The binder covered a largely hydrophobic stretch of β-sheet on a SnoaL-like domain-containing protein from Pseudomonadota, together with nearby loops and the end of the target chain.

Target sequence: MSAVIDPVARQFEAYNRRDLTAFLACFAEDFTSYRMPAVSPALRGKDALAAFYAEHRFNNPALRAELVSRTVLGRMVFDHERIHGLAAQAQETMAVFEVEDSLIRTAWFYAA

Starting design, a 63-residue minibinder: MPSAAARRREERGQRRLFAAADRVLDEERDADDEESVLRVLRRIIELFNDFDDRYGSSSASKN

In the starting model, binder helix 1 laid F18, D22 and L25 across a patch that included target H80, M94 and F78. Helix 2 ran from target L73 and M76 to Y110 and A112, and a serine-rich tail followed it. All structures and effects on binding described here came from computational prediction, and none was measured in a laboratory.

## Trial 1: V37M

V37M, in helix 2, was computed to be strongly unfavorable relative to the start. Valine had rested against target L73 and M76, whereas methionine kept M76 but traded L73 for R75. A flexible, unbranched chain may have fitted L73 poorly, and the substitution was dropped.

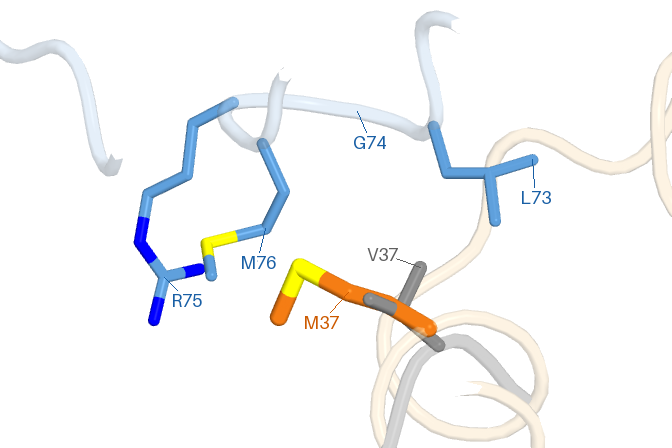
V37M beside target L73, G74, R75 and M76, with the old side chain in gray, the new one in orange and target residues in blue. Dashes in these pictures mark polar contacts in a single prediction; only those that persist from model to model count as bonds in the text.

## Trial 2: A60S

With A60S in the tail, predicted binding was essentially unchanged. Alanine had grazed target A111, while serine met Q91 and hydrogen-bonded to the A112 backbone. That bond may only have replaced one to water, and the start remained the running best.

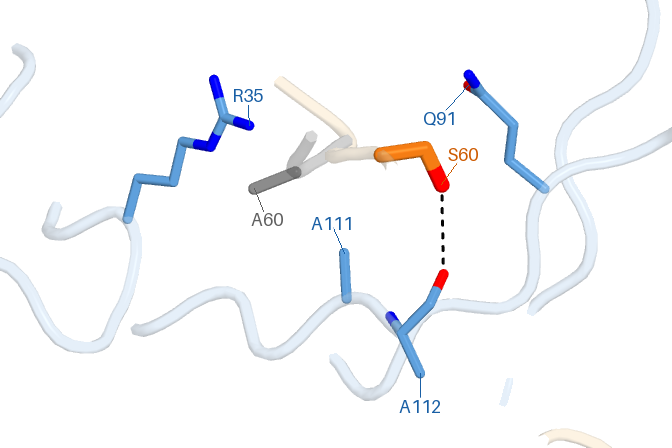
A60S with target R35, Q91, A111 and A112.

## Trial 3: D22L

The helix 1 substitution D22L was predicted to be severely damaging and was not kept. Aspartate had lain against target H80 and hydrogen-bonded to it, a bond that a leucine side chain cannot make. Its loss was a plausible cause, but the variant's placement was too uncertain to show what leucine did.

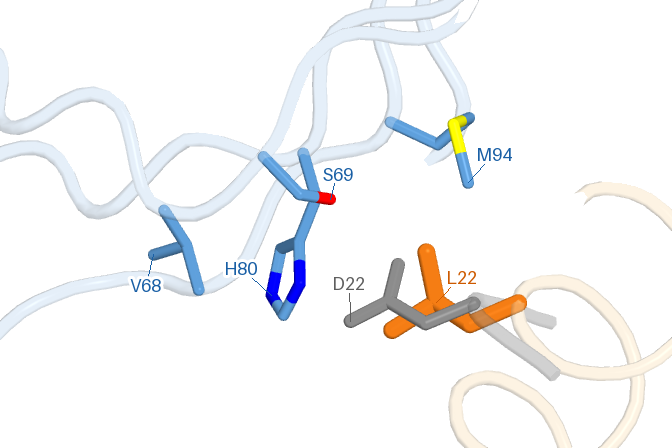
D22L with target V68, S69, H80 and M94.

## Trial 4: S61V

S61V was predicted to be tolerated, without displacing the running best. This tail position exchanged faint contacts with target F109 and A111 for equally faint ones with R57 and Q91, so the added hydrophobic surface apparently found nowhere to settle.

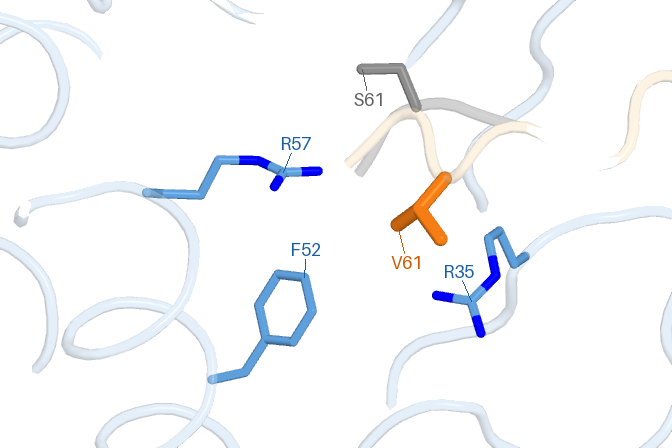
S61V near target R35, F52 and R57, with the old binder superimposed on the new pose.

## Trial 5: F18I

F18I, in helix 1, gave a poorer predicted binder and was set aside. The phenylalanine ring had spanned target H80, E92, T93, M94 and A112, but isoleucine no longer reached E92 or A112. The binder shifted, bringing its A21 onto target M94 and its I44 onto F78, while its Q14 and F51 lost hold of A112. A smaller, branched side chain seemed unable to replace a broad ring on this part of the sheet.

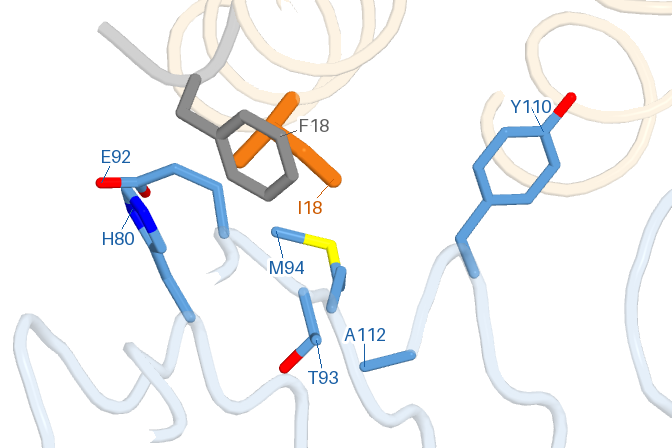
F18I with target H80, E92, T93, M94, Y110 and A112.

## Trial 6: S61I

The tail substitution S61I was computed to be neutral and was not retained. Serine had brushed target F109 and A111, and isoleucine found no steady partner. Binder Q14 lost its hydrogen bond to target A112, and binder F51 its contact there, suggesting that neither interaction was essential.

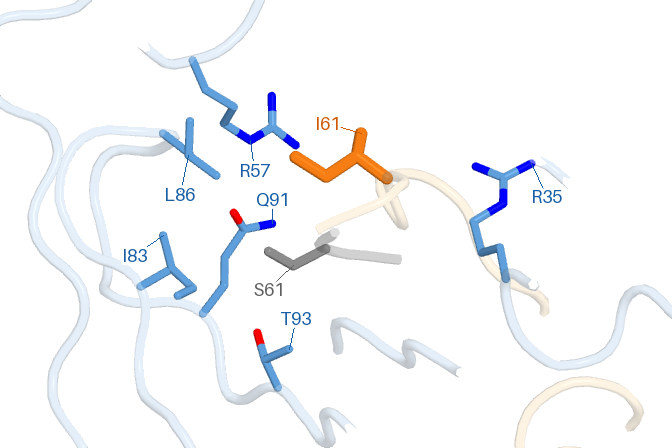
S61I with target R35, R57, I83, L86, Q91 and T93.

## Trial 7: R7K

Predicted binding stayed about the same with R7K, early in helix 1. Both side chains were positively charged, and neither engaged the target consistently. The start was still the running best.

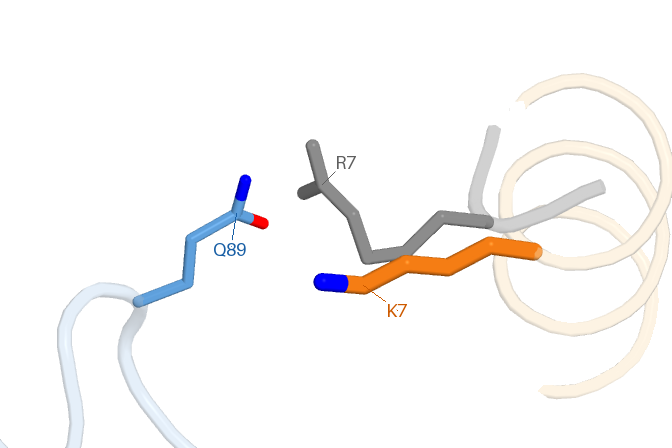
R7K with target Q89.

## Trial 8: I45G

I45G, in helix 2, was predicted to stabilize the complex and became the running best. Isoleucine had pressed against target Y110, which glycine only skimmed. Binder V40 and I44 now reached target F78, and I44 also met Y110, although binder V37 lost target M76. Glycine usually costs helix stability, but removing the bulk here may have let neighboring residues seat more closely on the sheet.

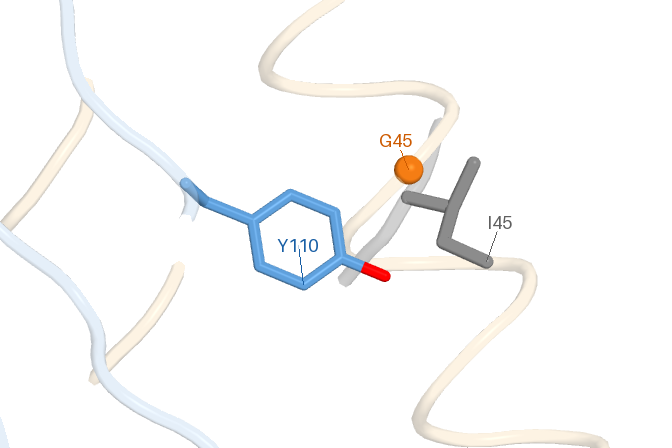
I45G with target Y110.

## Trial 9: N49D

Added to the I45G design, N49D left predicted binding unchanged and was not carried forward. Asparagine and aspartate at this helix 2 position both made only glancing contact with target P37, which offered no charge to attract or repel the new carboxylate.

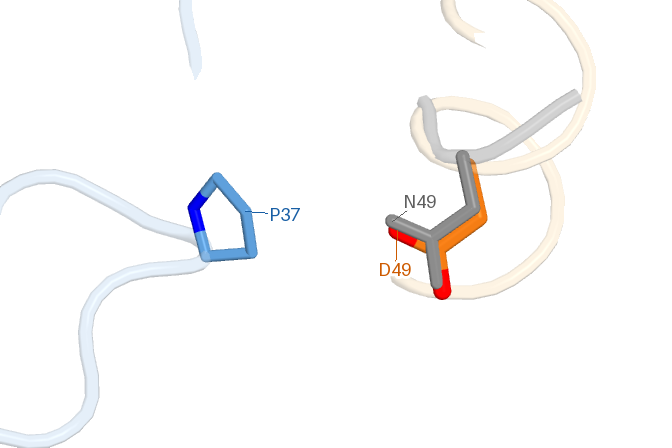
N49D with target P37.

## Trial 10: N63R

At the binder's C-terminus, N63R was predicted to be tolerated but brought no advantage. Asparagine had leaned on target F109. Arginine kept that contact and added packing with Y15, E81 and I83, a salt bridge to E81, a hydrogen bond to Q11, and backbone hydrogen bonds to Y15 and Y53. Binder V37, A60 and S61 gained contacts too. These gains did not explain the flat outcome, though ordering a flexible tail may have offset them. The running best kept asparagine.

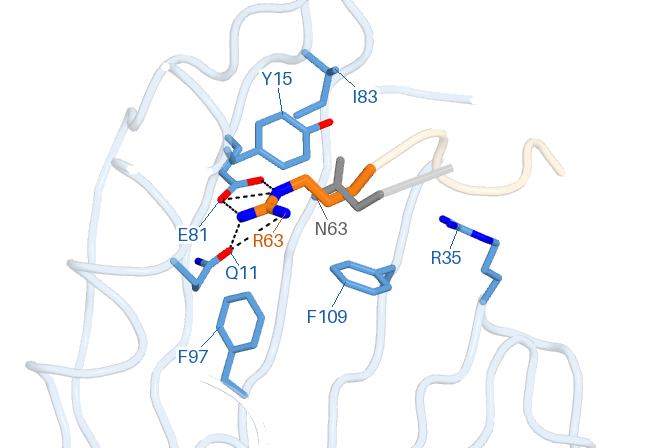
N63R with target Q11, Y15, R35, E81, I83, F97 and F109.

## Trial 11: N63Y

N63Y was neither a better nor a poorer predicted binder than the running best, which stood. Tyrosine retained target F109, added Y53 and A95, and hydrogen-bonded through its backbone to R35. As with arginine, extra contacts at the tip of the tail seemed to count for little.

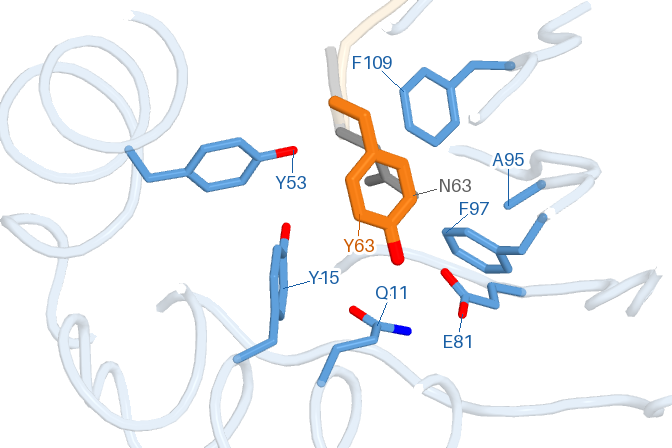
N63Y with target Q11, Y15, Y53, E81, A95, F97 and F109.

## Trial 12: V37L

V37L, in helix 2, was computed to be strongly favorable and joined I45G in the running best. Valine had by then been touching only target L73, whereas leucine covered L73, R75 and M76. One turn along, binder L41 gained target M76, V96 and W108. Helix 1 gave up some contacts: Q14 with target A112, L25 with M94, and the D22 hydrogen bond to H80. Loss of that bond alone was therefore unlikely to explain D22L.

Leucine probably helped by extending the hydrophobic contact while holding L73, which methionine had released. Methionine was tried before I45G, however, so the comparison was imperfect.

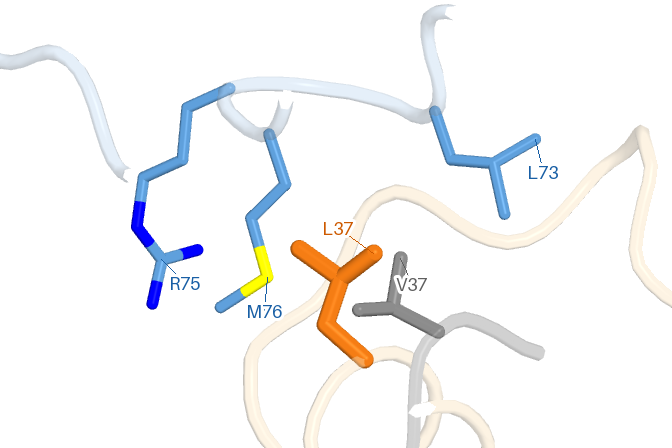
V37L with target L73, R75 and M76.

## Trial 13: A21V

On the I45G and V37L background, A21V was computed to make little difference and was not kept. Valine, like alanine, only grazed target M94 from helix 1, so its extra bulk apparently filled no useful space. Binder I44 picked up target F78 without evident benefit.

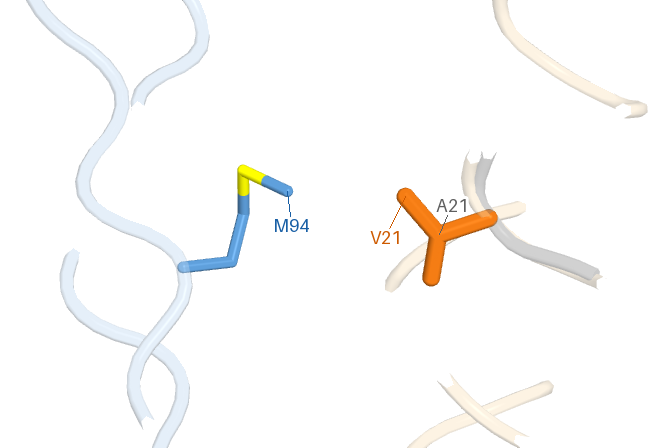
A21V with target M94.

## Trial 14: F48A

Predicted binding was sharply reduced by F48A in helix 2, so phenylalanine stayed. Its ring had covered target M94, Y110, A111 and A112, of which alanine retained only Y110. Binder Q14 and L17 gained contact with A112, but presumably could not replace so much buried hydrophobic surface.

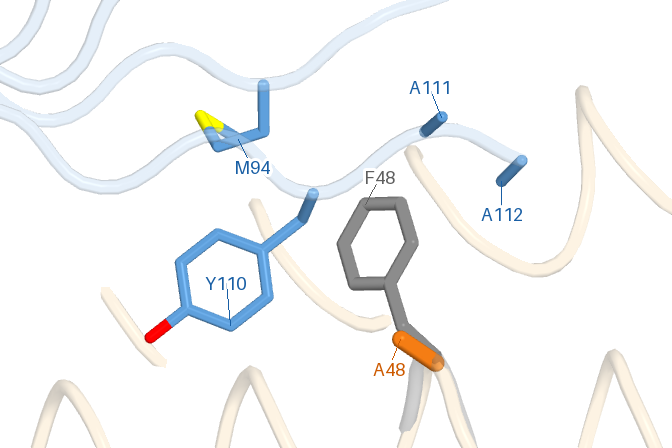
F48A with target M94, Y110, A111 and A112.

## Trial 15: E10R

E10R, a charge reversal in helix 1, was predicted to be tolerated and left the running best in place. Glutamate had no steady partner, and arginine just reached target A112. Binder Q14 gained target E92 and a hydrogen bond to the A112 backbone, and binder A60 met Q91. Neither the charge nor these peripheral contacts appeared to matter much.

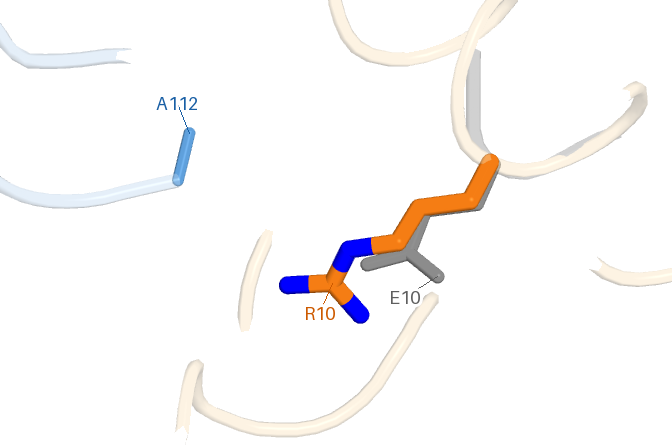
E10R with target A112.

## Trial 16: L37F

With L37F in helix 2, predicted binding was about level, and leucine was retained. Phenylalanine covered the same target residues, L73, R75 and M76, consistent with that coverage being what mattered. Binder L41 exchanged target M76 for Y110, while binder Q14 gained a hydrogen bond to A112 and binder N63 lost one to Y53.

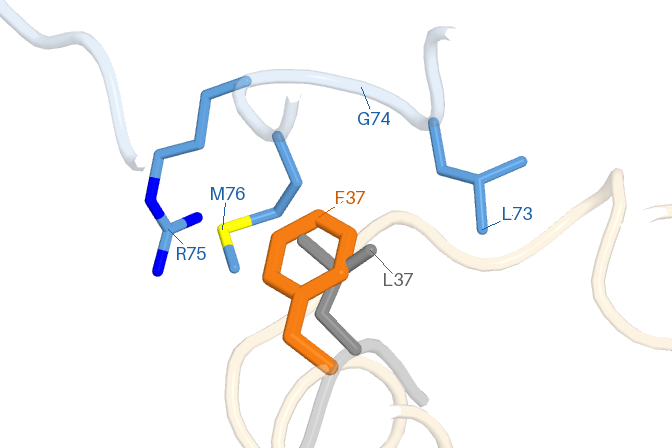
L37F with target L73, G74, R75 and M76.

## Trial 17: S58M

S58M, in the tail, was computed to be neutral and was not adopted. Serine had lightly touched target A111, and methionine made no lasting contact, probably remaining in solvent.

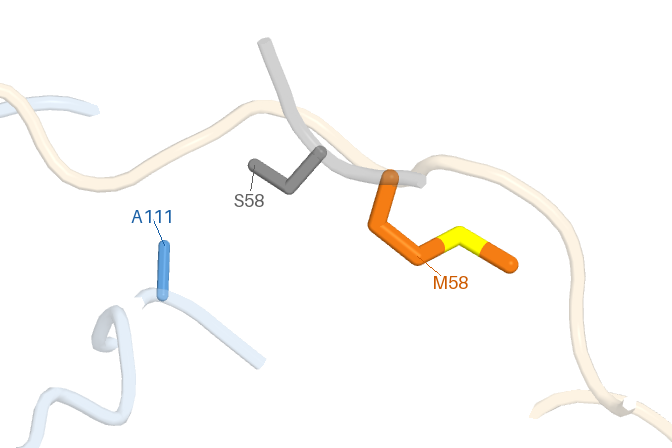
S58M with target A111.

## The best design and what the predictions favored

The overall best carried I45G and V37L and was a far better predicted binder than the start, with a confidently modelled interface.

Final sequence: MPSAAARRREERGQRRLFAAADRVLDEERDADDEESLLRVLRRIGELFNDFDDRYGSSSASKN

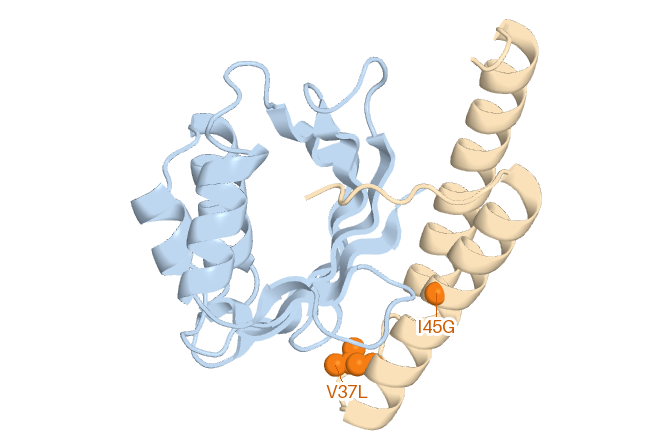
The whole final complex, with the target in pale blue, the binder in pale orange and the side chains that differ from the start as orange spheres.

The predictions favored a continuous hydrophobic face across the target's sheet, anchored by binder F18 and F48 around target M94 and A112. Smaller side chains were unfavorable at both positions, especially alanine at 48. Binder position 37 did best with leucine or phenylalanine, each spanning target L73, R75 and M76. At position 45, glycine was preferred to isoleucine, probably because it left room at target Y110. Binder L25, V40, L41, I44 and F51 completed the modelled face, and the backbone of binder A31 bonded to that of target G74, though none of these was varied.

The substitutions to avoid, on these predictions, were V37M, F18I, F48A and D22L. Aspartate remained the safer choice at binder position 22, although its role was unresolved. Changes at binder positions 7, 10, 21 and 49 and in the tail brought no predicted gain, even when they added hydrogen bonds or a salt bridge. The computed gains came from changing side-chain size and shape where helix 2 met the sheet, with both aromatic anchors left in place.